# Mutating a minibinder against the peptide chaperone PqqD

The target is PqqD, a peptide chaperone of pyrroloquinoline quinone biosynthesis, from Gammaproteobacteria: MNVELISSSAVPKFERGVRLKHDRVRERHVVLGPEMLIELNQTGTAIMSEIDGQSNLSEIVHRLAERFEVNPQDINQDVSEFCTTMVMRRVLHT

The starting design is an 86-residue minibinder: NLPPDERVRVFEDPRNADGYFVEVPRELARRMREAAGEGAEEKIADFNLYRIDEVKAAGLSEVIYPAEEFGRMFLEWLAEYRAAHQ

Folding the sequences together gives this model.
């Protein structure tokens, strides 16, 4: 099934009532919402921590690329797919 | 096949490879919050993480629960949680 990726100029934002939380007891990062929980690994945590409601996808990709010392082109597709999935799941909106 | 409003999915998303997801129908989520009372967000999160851990331990990438069954499991867990907190 083909899913159209969100634009690099789109600005992702957490949906109402959805937030990132660090569970220190279990040493896990989770996304909490009224109707869902997502256990994040290190990659998902990194991407979600860049969601500030003001940065577009291109800016997020570049910050991640700088942080992890990789080319933006090497991660652009993966970050775009992650954010698109989160929009489809109503975790993020644009 | 249960419709989305009558089921809870606990699953690993292959495209994200890296996370487990618990989706709870709106009506069930409301009833769980009501049952949990004070500190509901934390209690429900703890239960949902416990369910993820059980699915991982079973070596499964997805489990689907009827909403009524998931609700009963939460109430049982909540009772045990309260007893252990003493």
């Amino acid at each position: 099934m083909n899913v159209e990726l969100i634009s690099s100029s789109a600005v992702p934002k957490f949906e109402r009532g959805v937030r990132l939380k660090h569970d220190r007891v279990r040493e896990r990062h989770v996304v909490l919402g009224p109707e869902m929980l997502i256990e994040l690994n290190q990659t998902g945590t990194a991407i979600m921590s860049e969601i500030d409601g003001q940065s577009n996808l291109s800016e997020i990709v570049h910050r991640l690329a700088e942080r992890f010392e990789v080319n933006p082109q090497d991660i652009n597709q993966d970050v775009s797919e992650f954010c698109t999935t989160m929009v489809m799941r109503r975790v993020l909106h644009t | 096949n249960l419709p989305p409003d009558e089921r809870v999915r606990v699953f690993e998303d292959p495209r994200n490879a890296d996370g487990y997801f618990v989706e709870v129908p709106r009506e069930l989520a409301r009833r769980m919050r009501e049952a949990a009372g004070e500190g509901a967000e934390e209690k429900i999160a703890d239960f949902n993480l416990y369910r993820i851990d059980e699915v991982k331990a079973a070596g499964l990438s997805e489990v689907i629960y009827p909403a009524e069954e998931f609700g009963r499991m939460f109430l049982e867990w909540l009772a045990e949680y309260r007893a252990a907190h003493q």

The site centres on an exposed target strand. The binder's second strand and the following loop pair with it through backbone hydrogen bonds to target Glu35, Leu37 and Glu39. On one side, the binder's second helix covers target Leu32 and Leu37 and meets a charged rim that includes Arg19, Arg26 and Arg28. On the other, the binder reaches target Ile38 and the helical residues Glu81, Phe82 and Arg89.

All structures and outcomes here are computed, not measured. Each round mutates the current lead, initially the starting design, and is compared with it.

## Round 1: Phe11Gln

Phe11Gln leaves predicted binding essentially unchanged. In the binder's first strand, phenylalanine rests against target Arg89, whereas glutamine finds no lasting partner. Salt bridges appear elsewhere, to target Lys21 and Arg26, so the ring's contact may be dispensable or offset. Phe11 stays.

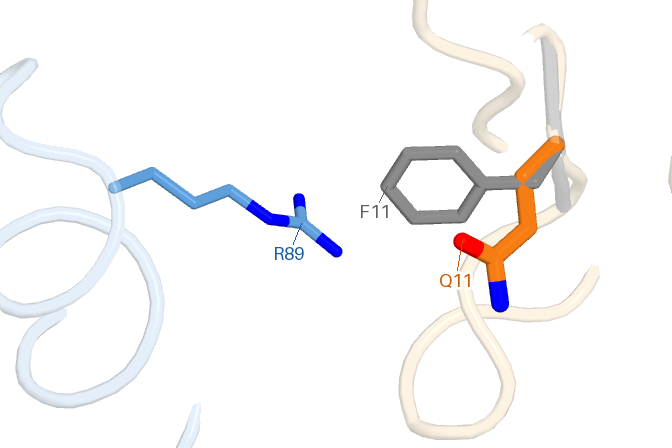
Phe11Gln beside target Arg89, with the old side chain gray, the new one orange and target residues blue. In every panel, a dashed line is a polar contact in that particular model; some don't hold up in repeat predictions, and the text doesn't count them.

## Round 2: Ile52Leu

With Ile52Leu, the design ranks about the same. Either isomer lies against target Glu39 from the second helix, suggesting that a small change of shape is tolerated. Elsewhere, target Arg26 trades binder Asp46 and Leu49 for Asp53, and a hydrogen bond to target Pro34 disappears. Isoleucine is retained.

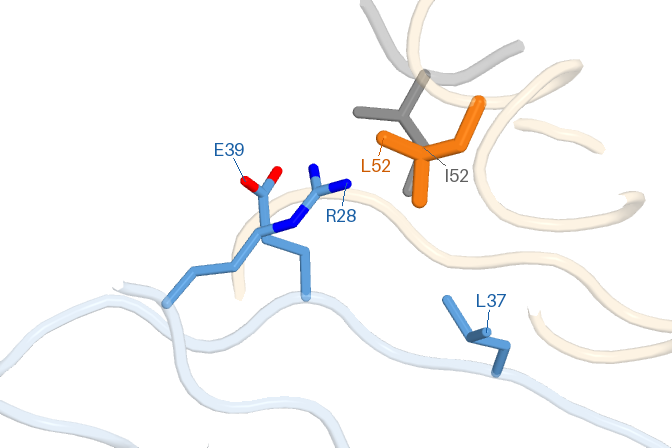
Ile52Leu with target Arg28, Leu37 and Glu39.

## Round 3: Glu41Tyr

Glu41Tyr reduces predicted binding and is set aside. This second-helix glutamate forms a salt bridge with target Arg19 and touches Leu32. Tyrosine gives up both for contact with target Pro34, apparently a poor exchange for a charge pair.

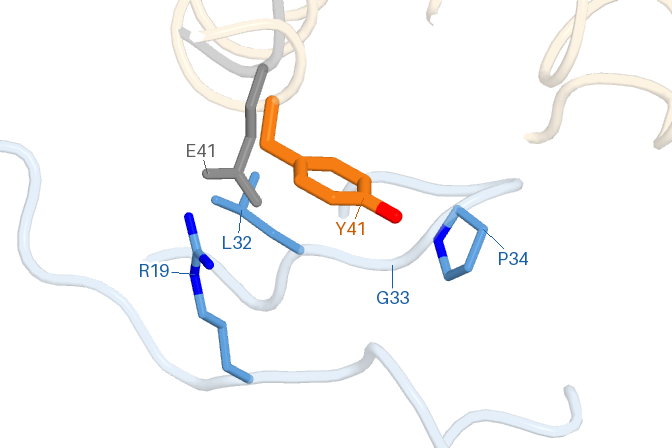
Glu41Tyr among target Arg19, Leu32, Gly33 and Pro34.

## Round 4: Arg15Lys

Arg15Lys makes little difference to the ranking and is not adopted. The loop arginine pairs with target Glu81, while lysine holds no stable contact despite its equal charge. Binder Glu42 gains a salt bridge to target Lys21, which may compensate, or the loop's bridge may simply contribute little.

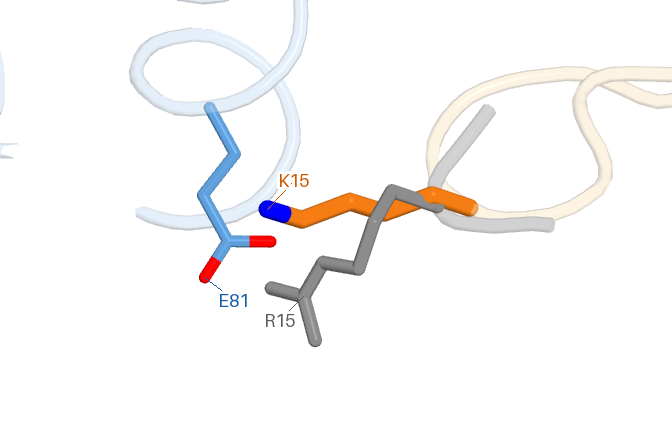
Arg15Lys near target Glu81.

## Round 5: Asp53Ile

The modelled interface deteriorates sharply with Asp53Ile. From the second helix, aspartate bridges to target Arg28, although it also sits near the negative Glu39. Isoleucine engages neither, suggesting that the attraction far outweighs the repulsion. The current lead keeps Asp53.

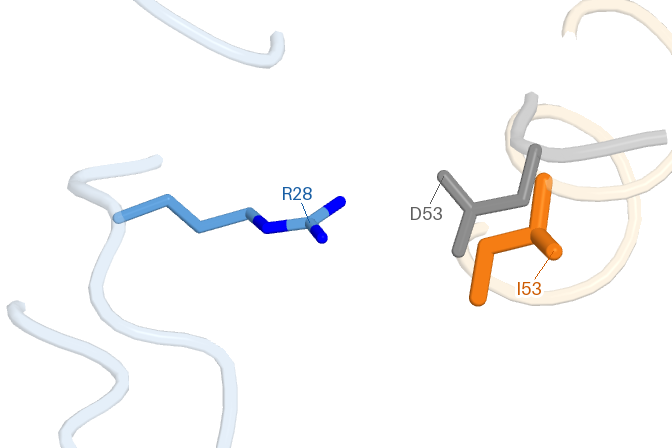
Asp53Ile beside target Arg28.

## Round 6: Val22Tyr

The Val22Tyr variant is predicted to bind far worse and is dropped. Its second-strand backbone still hydrogen-bonds to target Leu37, and the ring adds contact with that leucine, but binder Asn48 loses its own. The bulky tyrosine may crowd the place where the binder's strand and helix converge.

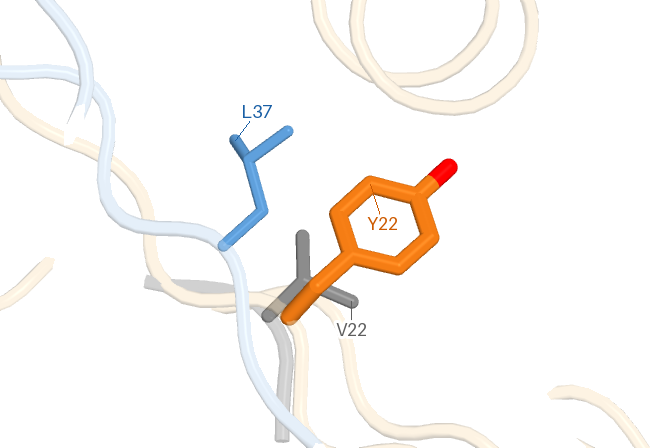
Val22Tyr with target Leu37.

## Round 7: Glu41Asp

Predicted binding holds steady with Glu41Asp. The shorter acid loses touch with target Leu32 but still reaches Arg19, and binder Glu42 picks up target Lys21. Set beside the tyrosine result, this suggests that charge matters more here than length. Glu41 remains.

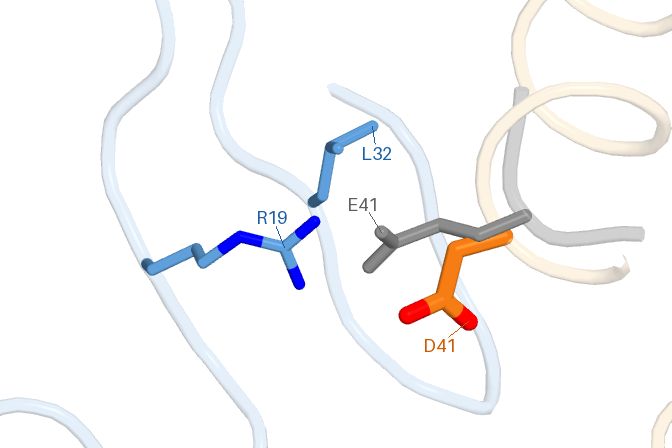
Glu41Asp near target Arg19 and Leu32.

## Round 8: Ile52Phe

Ile52Phe ranks far worse and is discarded. Isoleucine leans on target Glu39, but the variant cannot be placed reliably on the target, so its contacts are unknown. Since leucine is tolerated, the larger, rigid ring may not fit.

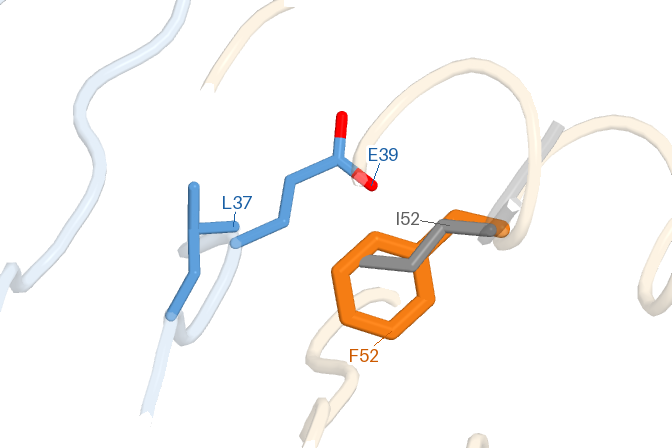
Ile52Phe with target Leu37 and Glu39.

## Round 9: Val22Ser

Predicted binding is reduced by Val22Ser, so valine stays. The backbone hydrogen bond to target Leu37 survives, while binder Ile52 comes away from target Glu39. Valine is nonpolar and favors strands; serine may support this region less well. Together with tyrosine, it points to a preference for a compact, nonpolar residue.

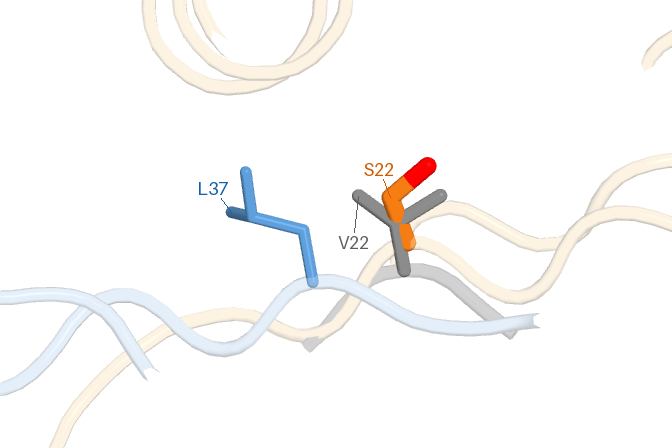
Val22Ser beside target Leu37.

## Round 10: Tyr20Trp

Tyr20Trp improves predicted binding and enters the current lead. Both residues join the binder's second strand to target Glu39 through a backbone hydrogen bond, so the contacts at this position do not explain the gain.

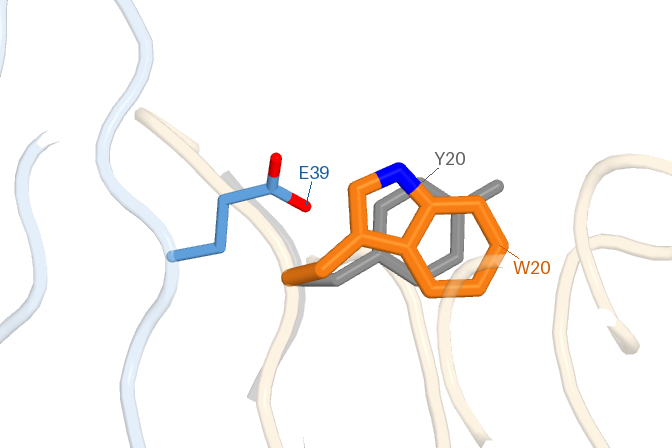
Tyr20Trp next to target Glu39.

## Round 11: Glu41Pro/Leu49Lys

Glu41Pro/Leu49Lys greatly reduces predicted binding, and neither mutation is kept. In the current lead, Glu41 pairs with target Arg19, and Leu49, also in the second helix, covers target Arg26, Val30 and Leu37. The variant yields no trustworthy bound structure. Proline removes an acid and can distort a helix, while lysine brings positive charge toward an arginine and nonpolar side chains; either or both could be responsible.

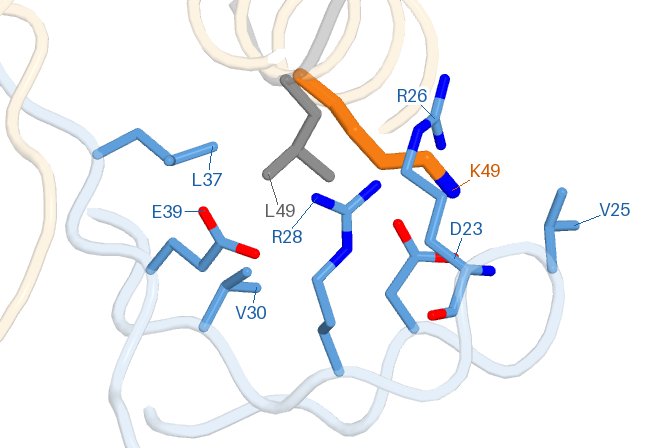
Leu49Lys, with the variant laid onto the earlier design's pose, near target Arg26, Arg28, Val30 and Leu37.

## Round 12: Leu49Glu

Leu49Glu ranks worse, leaving leucine in place. Glutamate gains a salt bridge to target Arg26, but loses Val30 and approaches the negative Asp23. Binder Phe21 also loses contact with target Met86. Repulsion and poorer nonpolar coverage probably cost more than the new bridge returns.

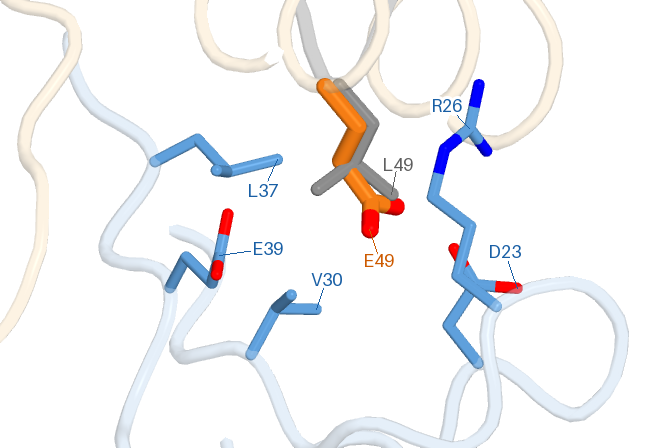
Leu49Glu among target Asp23, Arg26, Val30, Leu37 and Glu39.

## Round 13: Asn16Leu/Asp46Trp

With Asn16Leu/Asp46Trp, the modelled interface deteriorates, and the pair is dropped. Loop residue 16 touches target Phe82 in either form. In the second helix, tryptophan only grazes target Arg26, where Asp46 makes a salt bridge, though binder Asp53 gains one. Binder Asp18 also loses a backbone hydrogen bond to target Asn41 and contact with Phe82. The decline cannot be assigned to one mutation.

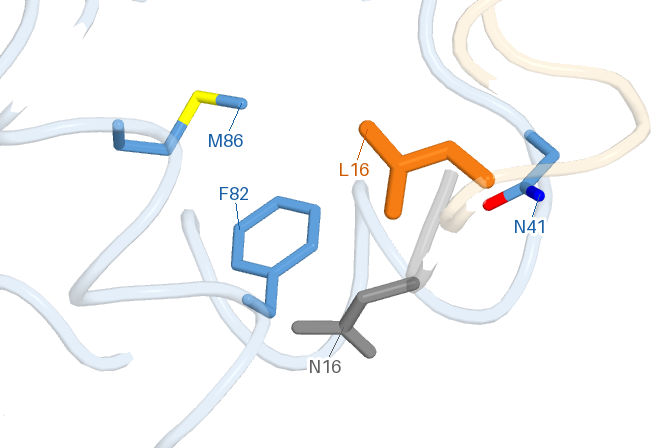
Asn16Leu, with the old binder laid onto the new pose, near target Asn41, Phe82 and Met86.

## Round 14: Phe21Trp/Arg33Trp

With Phe21Trp/Arg33Trp, the design is predicted to bind better, and both mutations are carried forward. In the second strand, Trp21 keeps phenylalanine's contacts with target Ile38, Met86 and Arg89 and extends to Val91. In the first helix, Trp33 preserves the hydrogen bond to the backbone of target Pro34 and also lies against that proline.

Tryptophan offers both a broad nonpolar face and a hydrogen-bond donor, which plausibly suits these sites, but neither mutation is tested alone. The gain comes despite a lost backbone hydrogen bond between binder Asp18 and target Asn41.

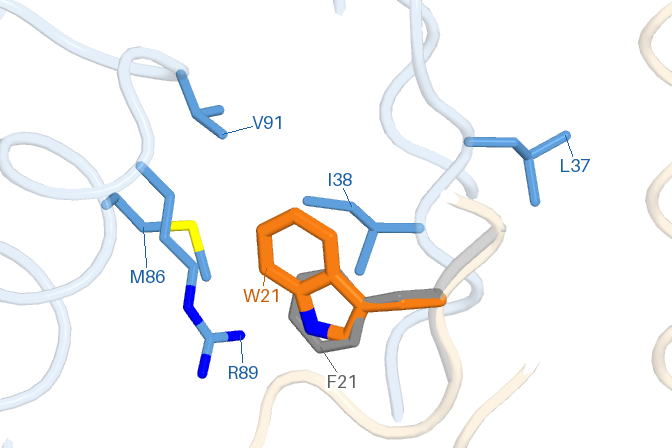
Phe21Trp with target Leu37, Ile38, Met86, Arg89 and Val91.

## Round 15: Leu49Met

Leu49Met ranks level with the current lead and is not taken up. Methionine covers target Arg26, Val30 and Leu37 as leucine does, though not Asp23, and binder Trp21 gains contact with target Met36. A flexible hydrophobic chain of similar size seems to do much the same job.

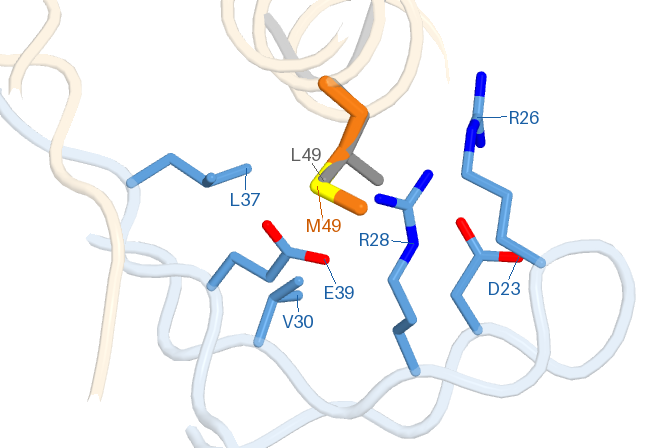
Leu49Met among target Asp23, Arg26, Val30 and Leu37.

## Round 16: Asp46Glu

Predicted binding is effectively unchanged by Asp46Glu. Both acids pair with target Arg26 and sit near the like-charged Asp23, so the extra methylene appears to leave the electrostatic balance intact. Asp46 stays.

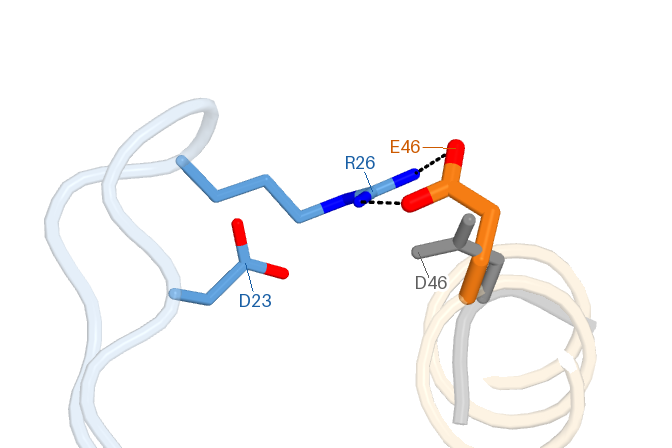
Asp46Glu beside target Asp23 and Arg26.

## Round 17: Gly19Ile

The modelled interface improves with Gly19Ile, which joins the current lead. Glycine, in the loop before the second strand, only brushes target Glu39 and Asn41. Isoleucine settles against target Leu40 and Asn41, and the backbone of binder Ala17 gains a hydrogen bond to that asparagine. The side chain probably fills unused space and may steady the loop.

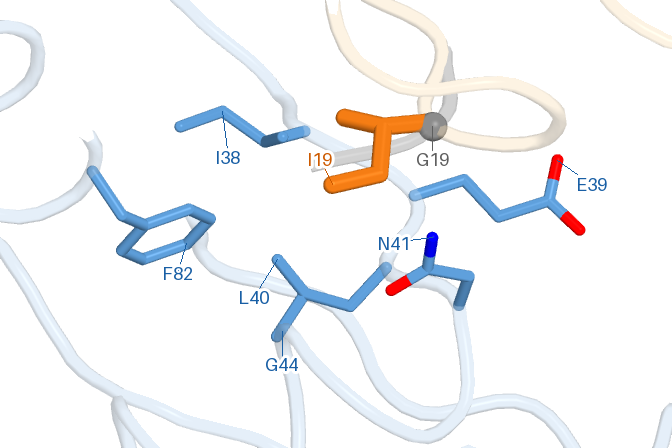
Gly19Ile with target Glu39, Leu40, Asn41, Gly44 and Phe82.

## Round 18: Val22Ala/Leu49Tyr

Val22Ala/Leu49Tyr ranks about the same, so the current lead stands. Ala22 keeps the backbone bond to target Leu37. Tyr49 retains most of leucine's contacts and adds a hydrogen bond to target Glu39. Elsewhere, binder Asp18 engages target Arg28, while binder Trp33 loses contact with target Leu32 and its hydrogen bond to Pro34. Gains and losses may cancel, and the separate effects are unknown.

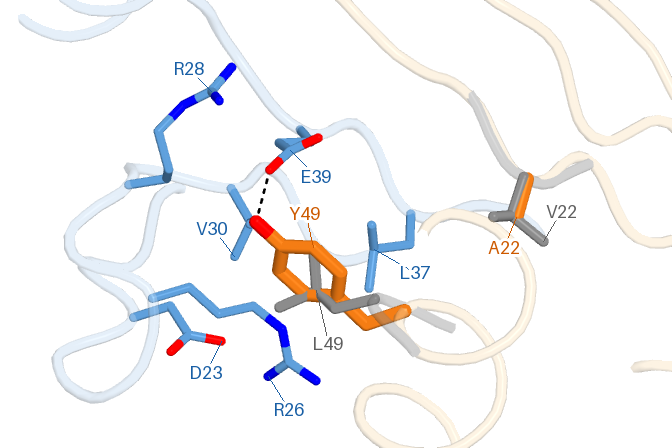
Val22Ala/Leu49Tyr near target Arg26, Arg28, Val30, Leu37 and Glu39.

## The best-ranked design

The best design carries Gly19Ile/Tyr20Trp/Phe21Trp/Arg33Trp, ranks far above the start and has a confidently predicted interface. Its sequence is: NLPPDERVRVFEDPRNADIWWVEVPRELARRMWEAAGEGAEEKIADFNLYRIDEVKAAGLSEVIYPAEEFGRMFLEWLAEYRAAHQ

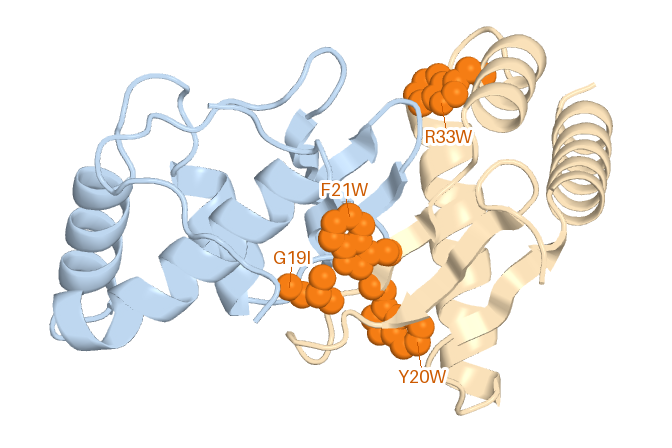
The whole complex, with the target pale blue, the binder pale orange and side chains that differ from the start as orange spheres.

## What this target wants from a binder

The predictions favor backbone pairing of binder positions 20, 22 and 24 with target Glu39, Leu37 and Glu35, surrounded by well-fitted nonpolar side chains. They prefer isoleucine at 19, against target Leu40 and Asn41, and tryptophan at 20. Tryptophans at 21 and 33 are favored as a pair, covering the target's Ile38, Met86 and Val91 patch and its Pro34 loop.

Along the second helix, they favor acids at 41 and 53, facing target Arg19 and Arg28, and probably at 46, facing Arg26. Either acid serves at 41 and 46. Binder position 49 suits an uncharged, largely hydrophobic residue over target Val30 and Leu37, while positions 11 and 15 seem less demanding.

The predictions argue against removing those acids, placing charge at 49, or putting an aromatic ring at 22 or 52. Position 22 appears best kept compact and nonpolar, and position 52 aliphatic.